The target was a peptidase C39 domain-containing protein from Sphingobacteriaceae.

Target sequence: MRIKHVCQPDDTGCGIACLAMILNLTYNQVKDWMIKNKFLKPGTNDFGTTFQDLYKVLAEHRIKIVRKRKFKQWRNIPAKVAIVSTNYNASGCWHWVVFIRDIEGCFIYDPGKRRKKIRDFRGKVSGQFIEVIL

Starting minibinder: QRRRLVVKVEDELKLRARLTGPRREVFDEFLARRRAGEITVETVDDYEDALERLAMERARRSGRSPSGGAGLPPDVDYAEVLVQ

The two are predicted to dock like this:
Amino acid sequence: MRIKHVCQPDDTGCGIACLAMILNLTYNQVKDWMIKNKFLKPGTNDFGTTFQDLYKVLAEHRIKIVRKRKFKQWRNIPAKVAIVSTNYNASGCWHWVVFIRDIEGCFIYDPGKRRKKIRDFRGKVSGQFIEVIL
Amino acid sequence: QRRRLVVKVEDELKLRARLTGPRREVFDEFLARRRAGEITVETVDDYEDALERLAMERARRSGRSPSGGAGLPPDVDYAEVLVQ
Repeated sequence: MRIKHVCQPDDTGCGIACLAMILNLTYNQVKDWMIKNKFLKPGTNDFGTTFQDLYKVLAEHRIKIVRKRKFKQWRNIPAKVAIVSTNYNASGCWHWVVFIRDIEGCFIYDPGKRRKKIRDFRGKVSGQFIEVIL
Repeated sequence: QRRRLVVKVEDELKLRARLTGPRREVFDEFLARRRAGEITVETVDDYEDALERLAMERARRSGRSPSGGAGLPPDVDYAEVLVQ
């Protein structure tokens, strides 16, 4: 399976977009499913997701994962595919991205960027990741 | 984590000491709501989830739209502090 980049149409939708990439679904398919299943409320712009939200949605779709672990250096993330918390603000909120390691190296798909593959990790901070086993 | 939450006052004070600014404010409101019975948590995972949601709620109250989860700094591990 080849993971395709999904952009986030909603300002708070990075978690939805990361799930869409993993599940090979459109952003709206995942968003609608999450509303139907009470992970999100309709009619709001409050689509932020917690680690538990991601665990439960992935489990409901039968995706095997390893629960969150810390990492220091992006290039050393011990996973072929991961969902990564990054870009922490002062309140501790973060952004979700998908990390992928293939034969040519590692890169991220950032739902907030139109660029598909981002391979430059200079200046990026340590964080946490969920390993996704496809 | 699925481990049961065992909370000692001294462990929460140690955790609070690692937080500053807006993160500490989130933590203090979380503790106040737990004391008031407005938030109940049984596991370390639920503890972390409740903090993540409260931080997002506080951002919305100030007119911001957080883009993702709100959690602990990566260098803080509540499981190491709160589970005995």

Every structure and binding effect described here came from prediction, and none was measured.

The first round, M56T+V76D, was predicted to impair binding severely. Binder M56 had rested against target G48, while V76 only grazed target K70. Threonine may have been too short or polar to cover the glycine, but the variant could not be placed reliably on the target, and either change could have been responsible.

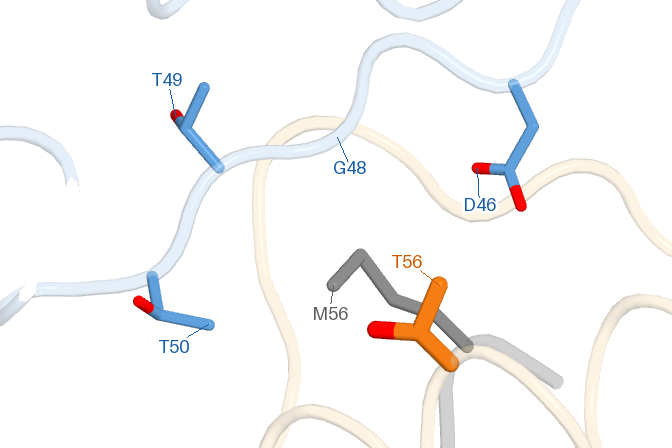
M56T beside target D46, G48, T49 and T50, with the old side chain gray, the new one orange and target residues blue, as in all the close-ups. Each close-up shows one of several predicted models, with close polar atoms joined by dashes; only those that persist from model to model count as bonds in the text.

With E52K+A55M, the design was far less likely to bind, by the model. Binder E52, on the third helix, had lain against target T50 and W94 and hydrogen-bonded to the backbone of F51. Lysine cannot accept a hydrogen bond from a backbone NH, and methionine added bulk where A55 had skimmed target S91 and C93. No dependable pose emerged to separate these explanations.

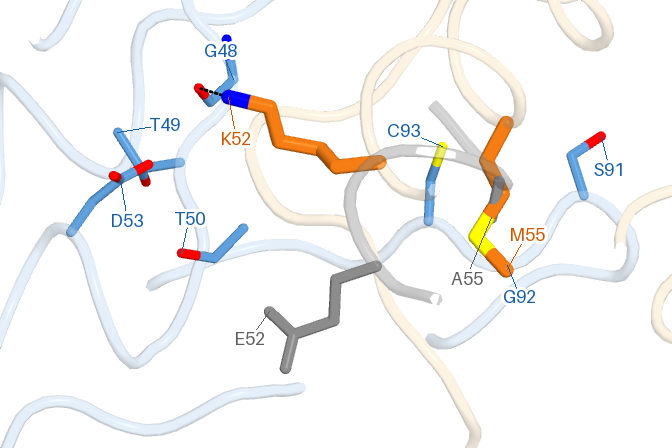
E52K+A55M, with target G48, T49, T50, D53 and S91 to C93.

R23M+E52F made the modelled interface deteriorate sharply, leaving no credible binding mode. Binder R23, on the second helix, had hydrogen-bonded to the backbone of target N89, as E52 had to that of F51. Neither hydrophobic replacement could supply such a bond, which plausibly contributed.

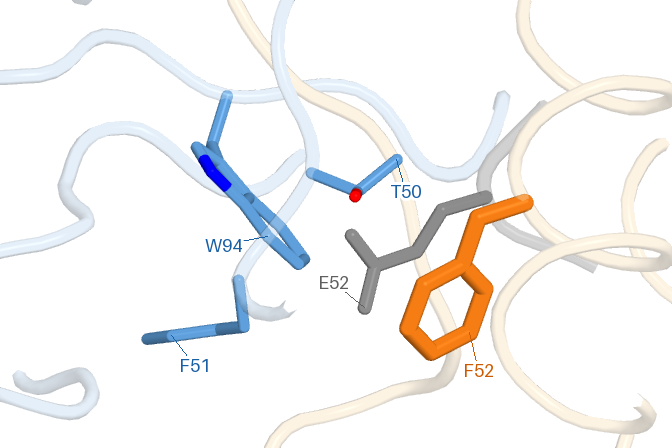
E52F near target T50, F51 and W94.

R60K+L72V left predicted binding about the same, and the baseline was kept. Lysine preserved both the packing and the salt bridge that binder R60 made with target D46. Binder L72 had only brushed target Y88, W94 and Q128, so little seemed lost when valine reached just W94.

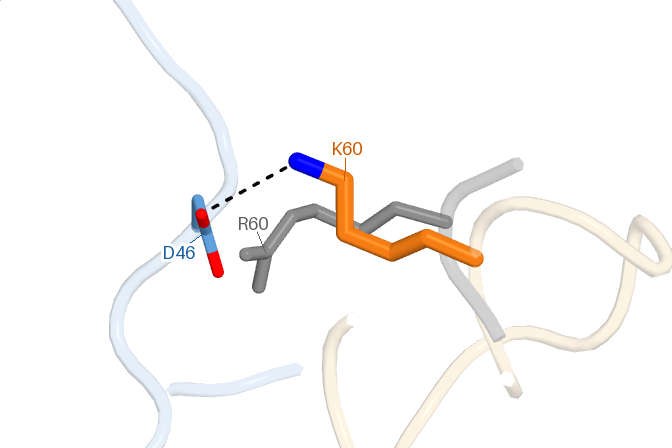
R60K opposite target D46.

Next came P22W+D49L, which was predicted to impair binding greatly. Binder D49 had hydrogen-bonded to target T50 and sat against T50 and Q52. Leucine removed an acid from beside target D53, but could not make that hydrogen bond. Tryptophan might also have crowded target A90 and S91, which binder P22 had lightly touched. The pose was too uncertain to say more.

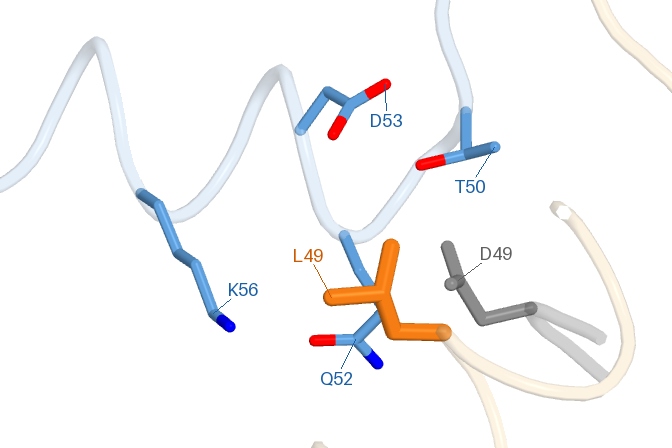
D49L among target T50, Q52, D53 and K56.

After A55V+G71N, the design was about as likely to bind as before, by the model, and neither change was adopted. Binder V55, like the alanine, only skirted the target around S91 and C93. Binder G71 lost its main-chain hydrogen bond to target G92, but the asparagine leaned on W94, perhaps in compensation.

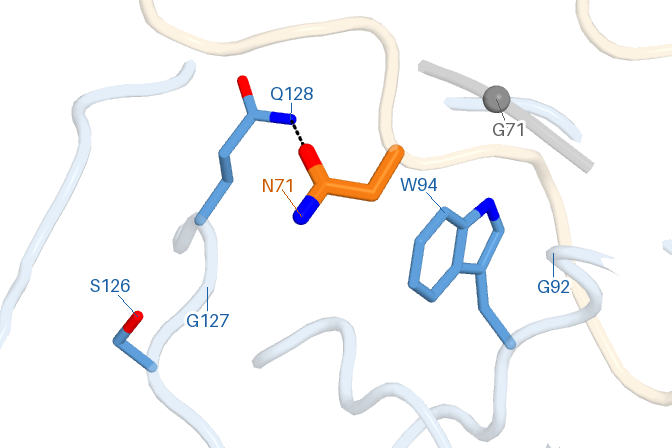
G71N with target G92, W94 and S126 to Q128.

The modelled interface deteriorated badly with E52K+S67H+L72G+D77N. Lysine again displaced the binder glutamate that bonded to target F51. Histidine put a ring where binder S67 had lightly met the target's D11 to C14 stretch, W94 and H95, while L72 and D77 had made only glancing contacts. E52K was a natural suspect, though it was never tried alone and this variant had no trustworthy pose.

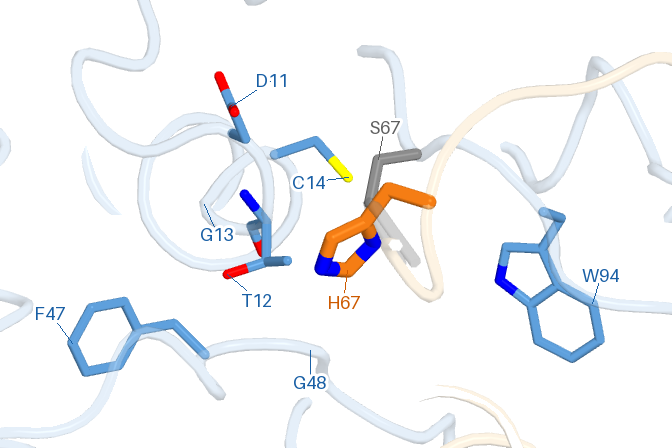
S67H, overlaid on the earlier design's pose, with target D11 to C14, F47, G48 and W94.

D49H+E52Q was predicted to improve binding and became the baseline. Binder H49 kept the hydrogen bond to target T50 and the packing against T50 and Q52, without placing a negative charge beside D53. Binder Q52 gave up packing on target W94, but kept the F51 backbone bond and added one to the target's own Q52. Elsewhere, binder E48 gained a hydrogen bond to target Q52, R53 to the G48 backbone, and the G68 backbone to W96. Shedding acidic charge while retaining hydrogen bonds probably suited this patch, although the credit belonged to the pair.

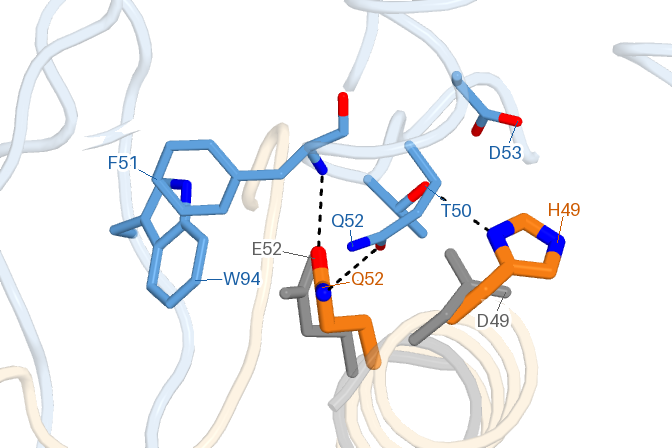
D49H+E52Q against target T50 to D53 and W94.

D45R+H49Q+S67A+V76A left the design much less likely to bind, by the model. The clearest cost was at binder position 45, where a salt bridge to target R67 became a meeting of like charges. Binder Q49 still hydrogen-bonded to target T50, and now D53, but no longer lay against Q52, which also lost its bond to binder E48. Binder A67 touched target C93 and W94, and A76 scarcely reached K70. The charge reversal was the likeliest cause, though it was not isolated.

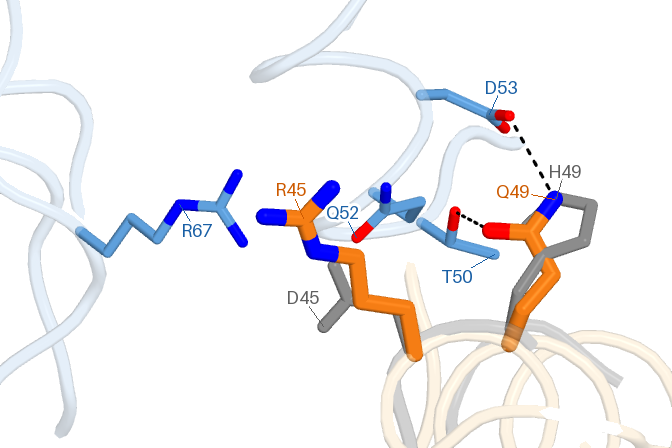
D45R+H49Q with target T50, Q52, D53 and R67.

With R60Y+A70I, the modelled interface deteriorated. Tyrosine stayed against target D46 and hydrogen-bonded to its backbone, but the salt bridge was gone. Binder A70, on a short strand paired with the target, had fitted against C93, whereas isoleucine made only loose contacts, and the bond from binder G68 to target W96 disappeared. Both the lost charge and the extra bulk could have mattered.

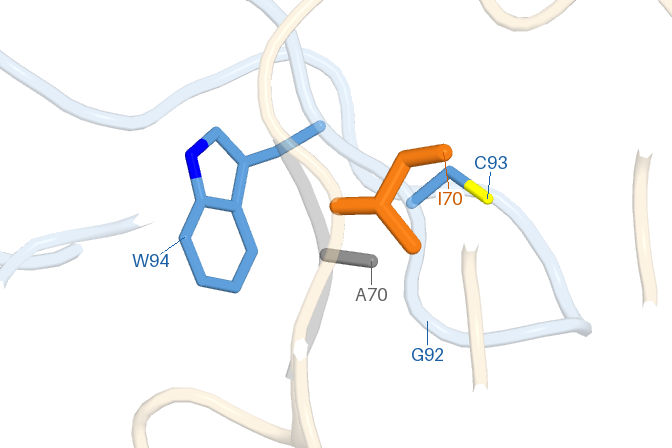
A70I beside target G92, C93 and W94.

P22R+E48L+M56H+A70P was predicted to impair binding heavily. Binder L48 forfeited the salt bridge to target K68 and the hydrogen bond to Q52. H56 hardly reached target G48, which methionine had covered, and R22 kept contact with S91 but not A90. Proline, a poor fit for most strands, lost the packing of binder A70 against target C93, and the G68 bond to W96 went too. No single loss could be blamed.

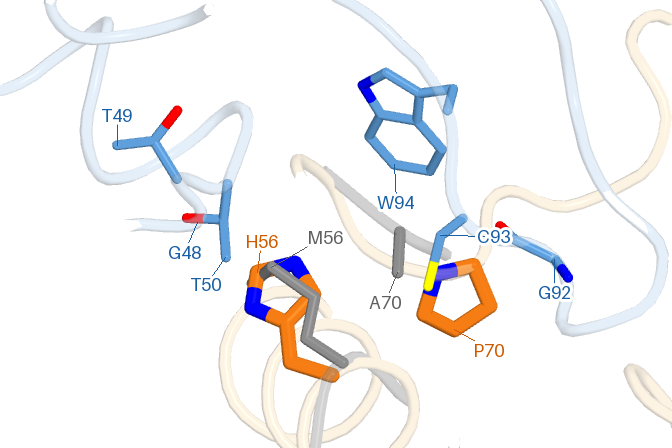
M56H+A70P with target G48 to T50 and G92 to W94.

On its own, Q52L made the design less likely to bind, by the model. Leucine settled against target G48, T49 and T50, but could not hydrogen-bond to the F51 backbone or to target Q52. The binder shifted, and its R23 left target N89 and G92 for Y88. New contacts, including a salt bridge from binder D45 to target K56, did not make up the difference. Glutamine's polar tip therefore seemed to help hold the helix in register.

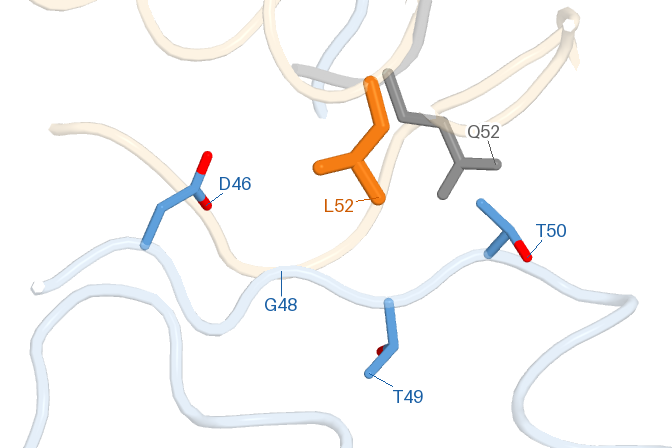
Q52L with target D46 and G48 to T50, the old binder superposed on the new pose.

The modelled interface improved with R23Q alone, which was carried forward. Arginine had bonded to the backbone of target N89 and lain against G92; glutamine instead hydrogen-bonded to Y88. The binder's G71 backbone also gained a bond to Y88, and P73 came to rest against it, while P22 lost its packing on target S91. The shorter, neutral side chain apparently let the helix and loop gather around the tyrosine.

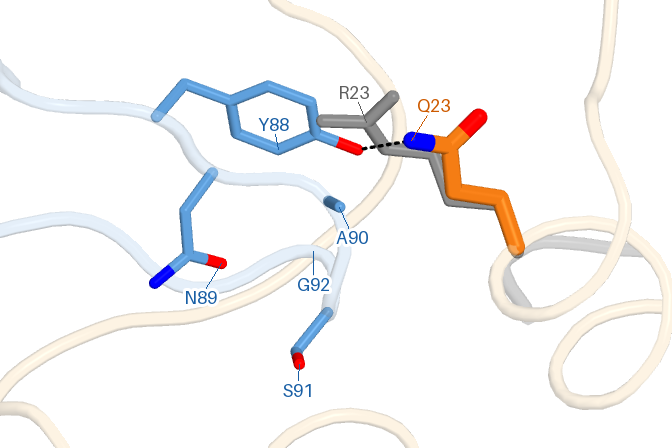
R23Q alongside target Y88 to G92.

P73N was predicted to impair binding. Binder P73 had sat against target Y88, whereas asparagine found no lasting contact, and the hydrogen bonds from binder Q23 and G71 to Y88 were lost as well. A main-chain bond gained between binder G68 and target W94 did not compensate. Proline likely supplied both a nonpolar face for the aromatic ring and stiffness for the loop.

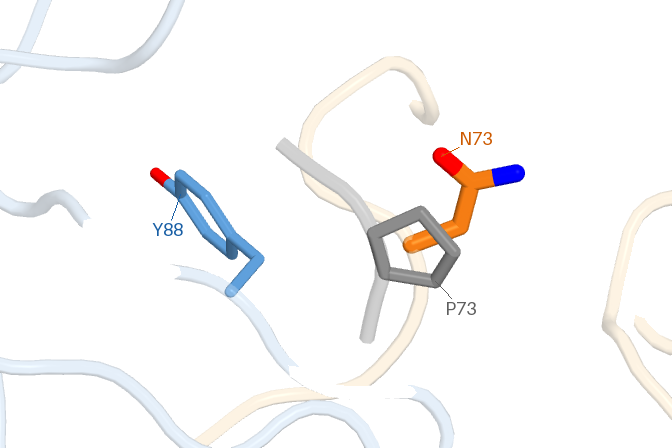
P73N next to target Y88.

R60K+A70V caused a large deterioration in the modelled interface. Binder K60 kept the salt bridge to target D46 but not the packing, and V70 lost alanine's close fit against C93. Binder Q23, Q52 and M56 also lost contacts with target Y88, Q52 and T49, respectively. Since R60K had been tolerated in an earlier pairing, suspicion fell on valine, which, like isoleucine, may have been too bulky there.

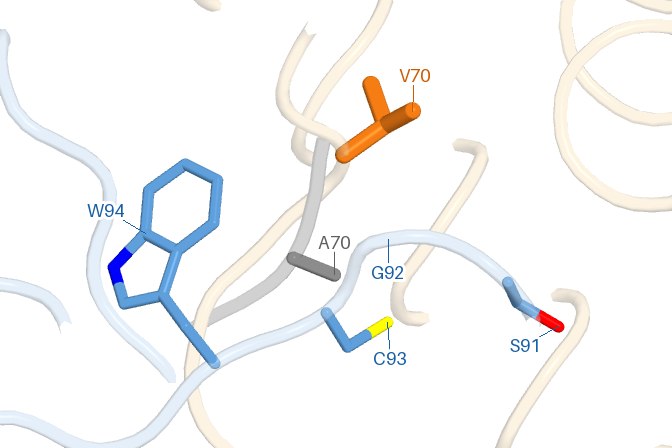
A70V with target S91 to W94.

With K8D+D11E+M56I+P66I, the design was more likely to bind, by the model, and all these changes entered the baseline. Binder positions 8 and 11 had no stable target contact before or after. I56 covered target G48 and T49 as methionine had, while I66 only brushed target D11 and T12, where proline had rested on T12. Binder P22, Q23 and E48 gained packing against target S91, G92 and Q52, respectively, though hydrogen bonds from binder Q52 to target Q52 and binder R64 to S91 were lost. The contacts did not clearly explain the gain.

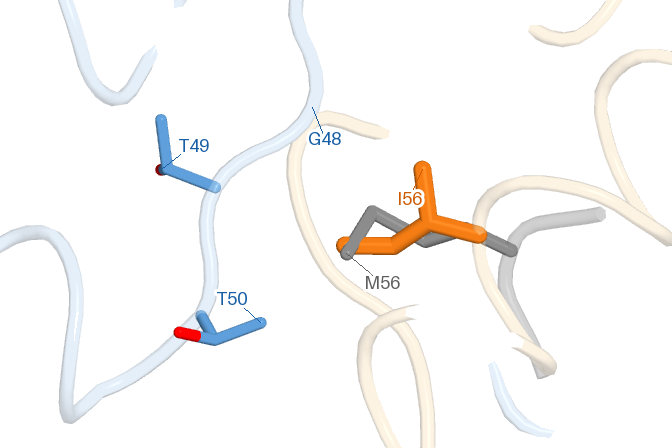
M56I over target G48, T49 and T50.

That design was the best of the run. It carried K8D+D11E+R23Q+D49H+E52Q+M56I+P66I, had a confidently modelled interface, and was far more likely to bind than the starting design, by the model.

Final minibinder: QRRRLVVDVEEELKLRARLTGPQREVFDEFLARRRAGEITVETVDDYEHALQRLAIERARRSGRSISGGAGLPPDVDYAEVLVQ

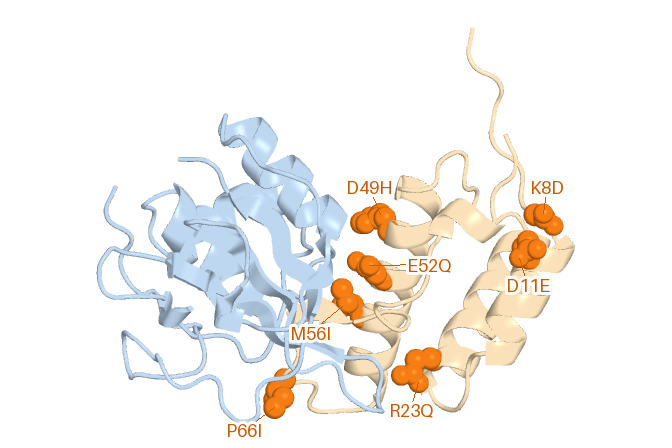
The whole final complex, with the target pale blue, the binder pale orange and side chains that differ from the start as orange spheres.

Taken together, the predictions favored a third helix whose charges complemented the target's: acids at binder positions 45 and 48 facing R67 and K68, and bases at 53 and 60 facing D53 and D46. Between them, they favored hydrogen-bonding side chains without negative charge, with H49 reaching target T50 and binder Q52 reaching the F51 backbone. An aliphatic residue at 56, isoleucine or methionine, covered target G48 and T49.

Beside that helix, the predictions favored a slim binder strand from G68 to A70, pairing with target T49 and W94 and fitting alanine against C93. Target Y88 was best served by glutamine at binder position 23 and proline at 73. The clearest things to avoid were leucine at 52 and asparagine at 73, each unfavorable alone. On evidence from combined changes only, the predictions also disfavored lysine or phenylalanine at 52, larger residues at 70, polar residues at 56, leucine at 49, and breaking or reversing the salt bridges.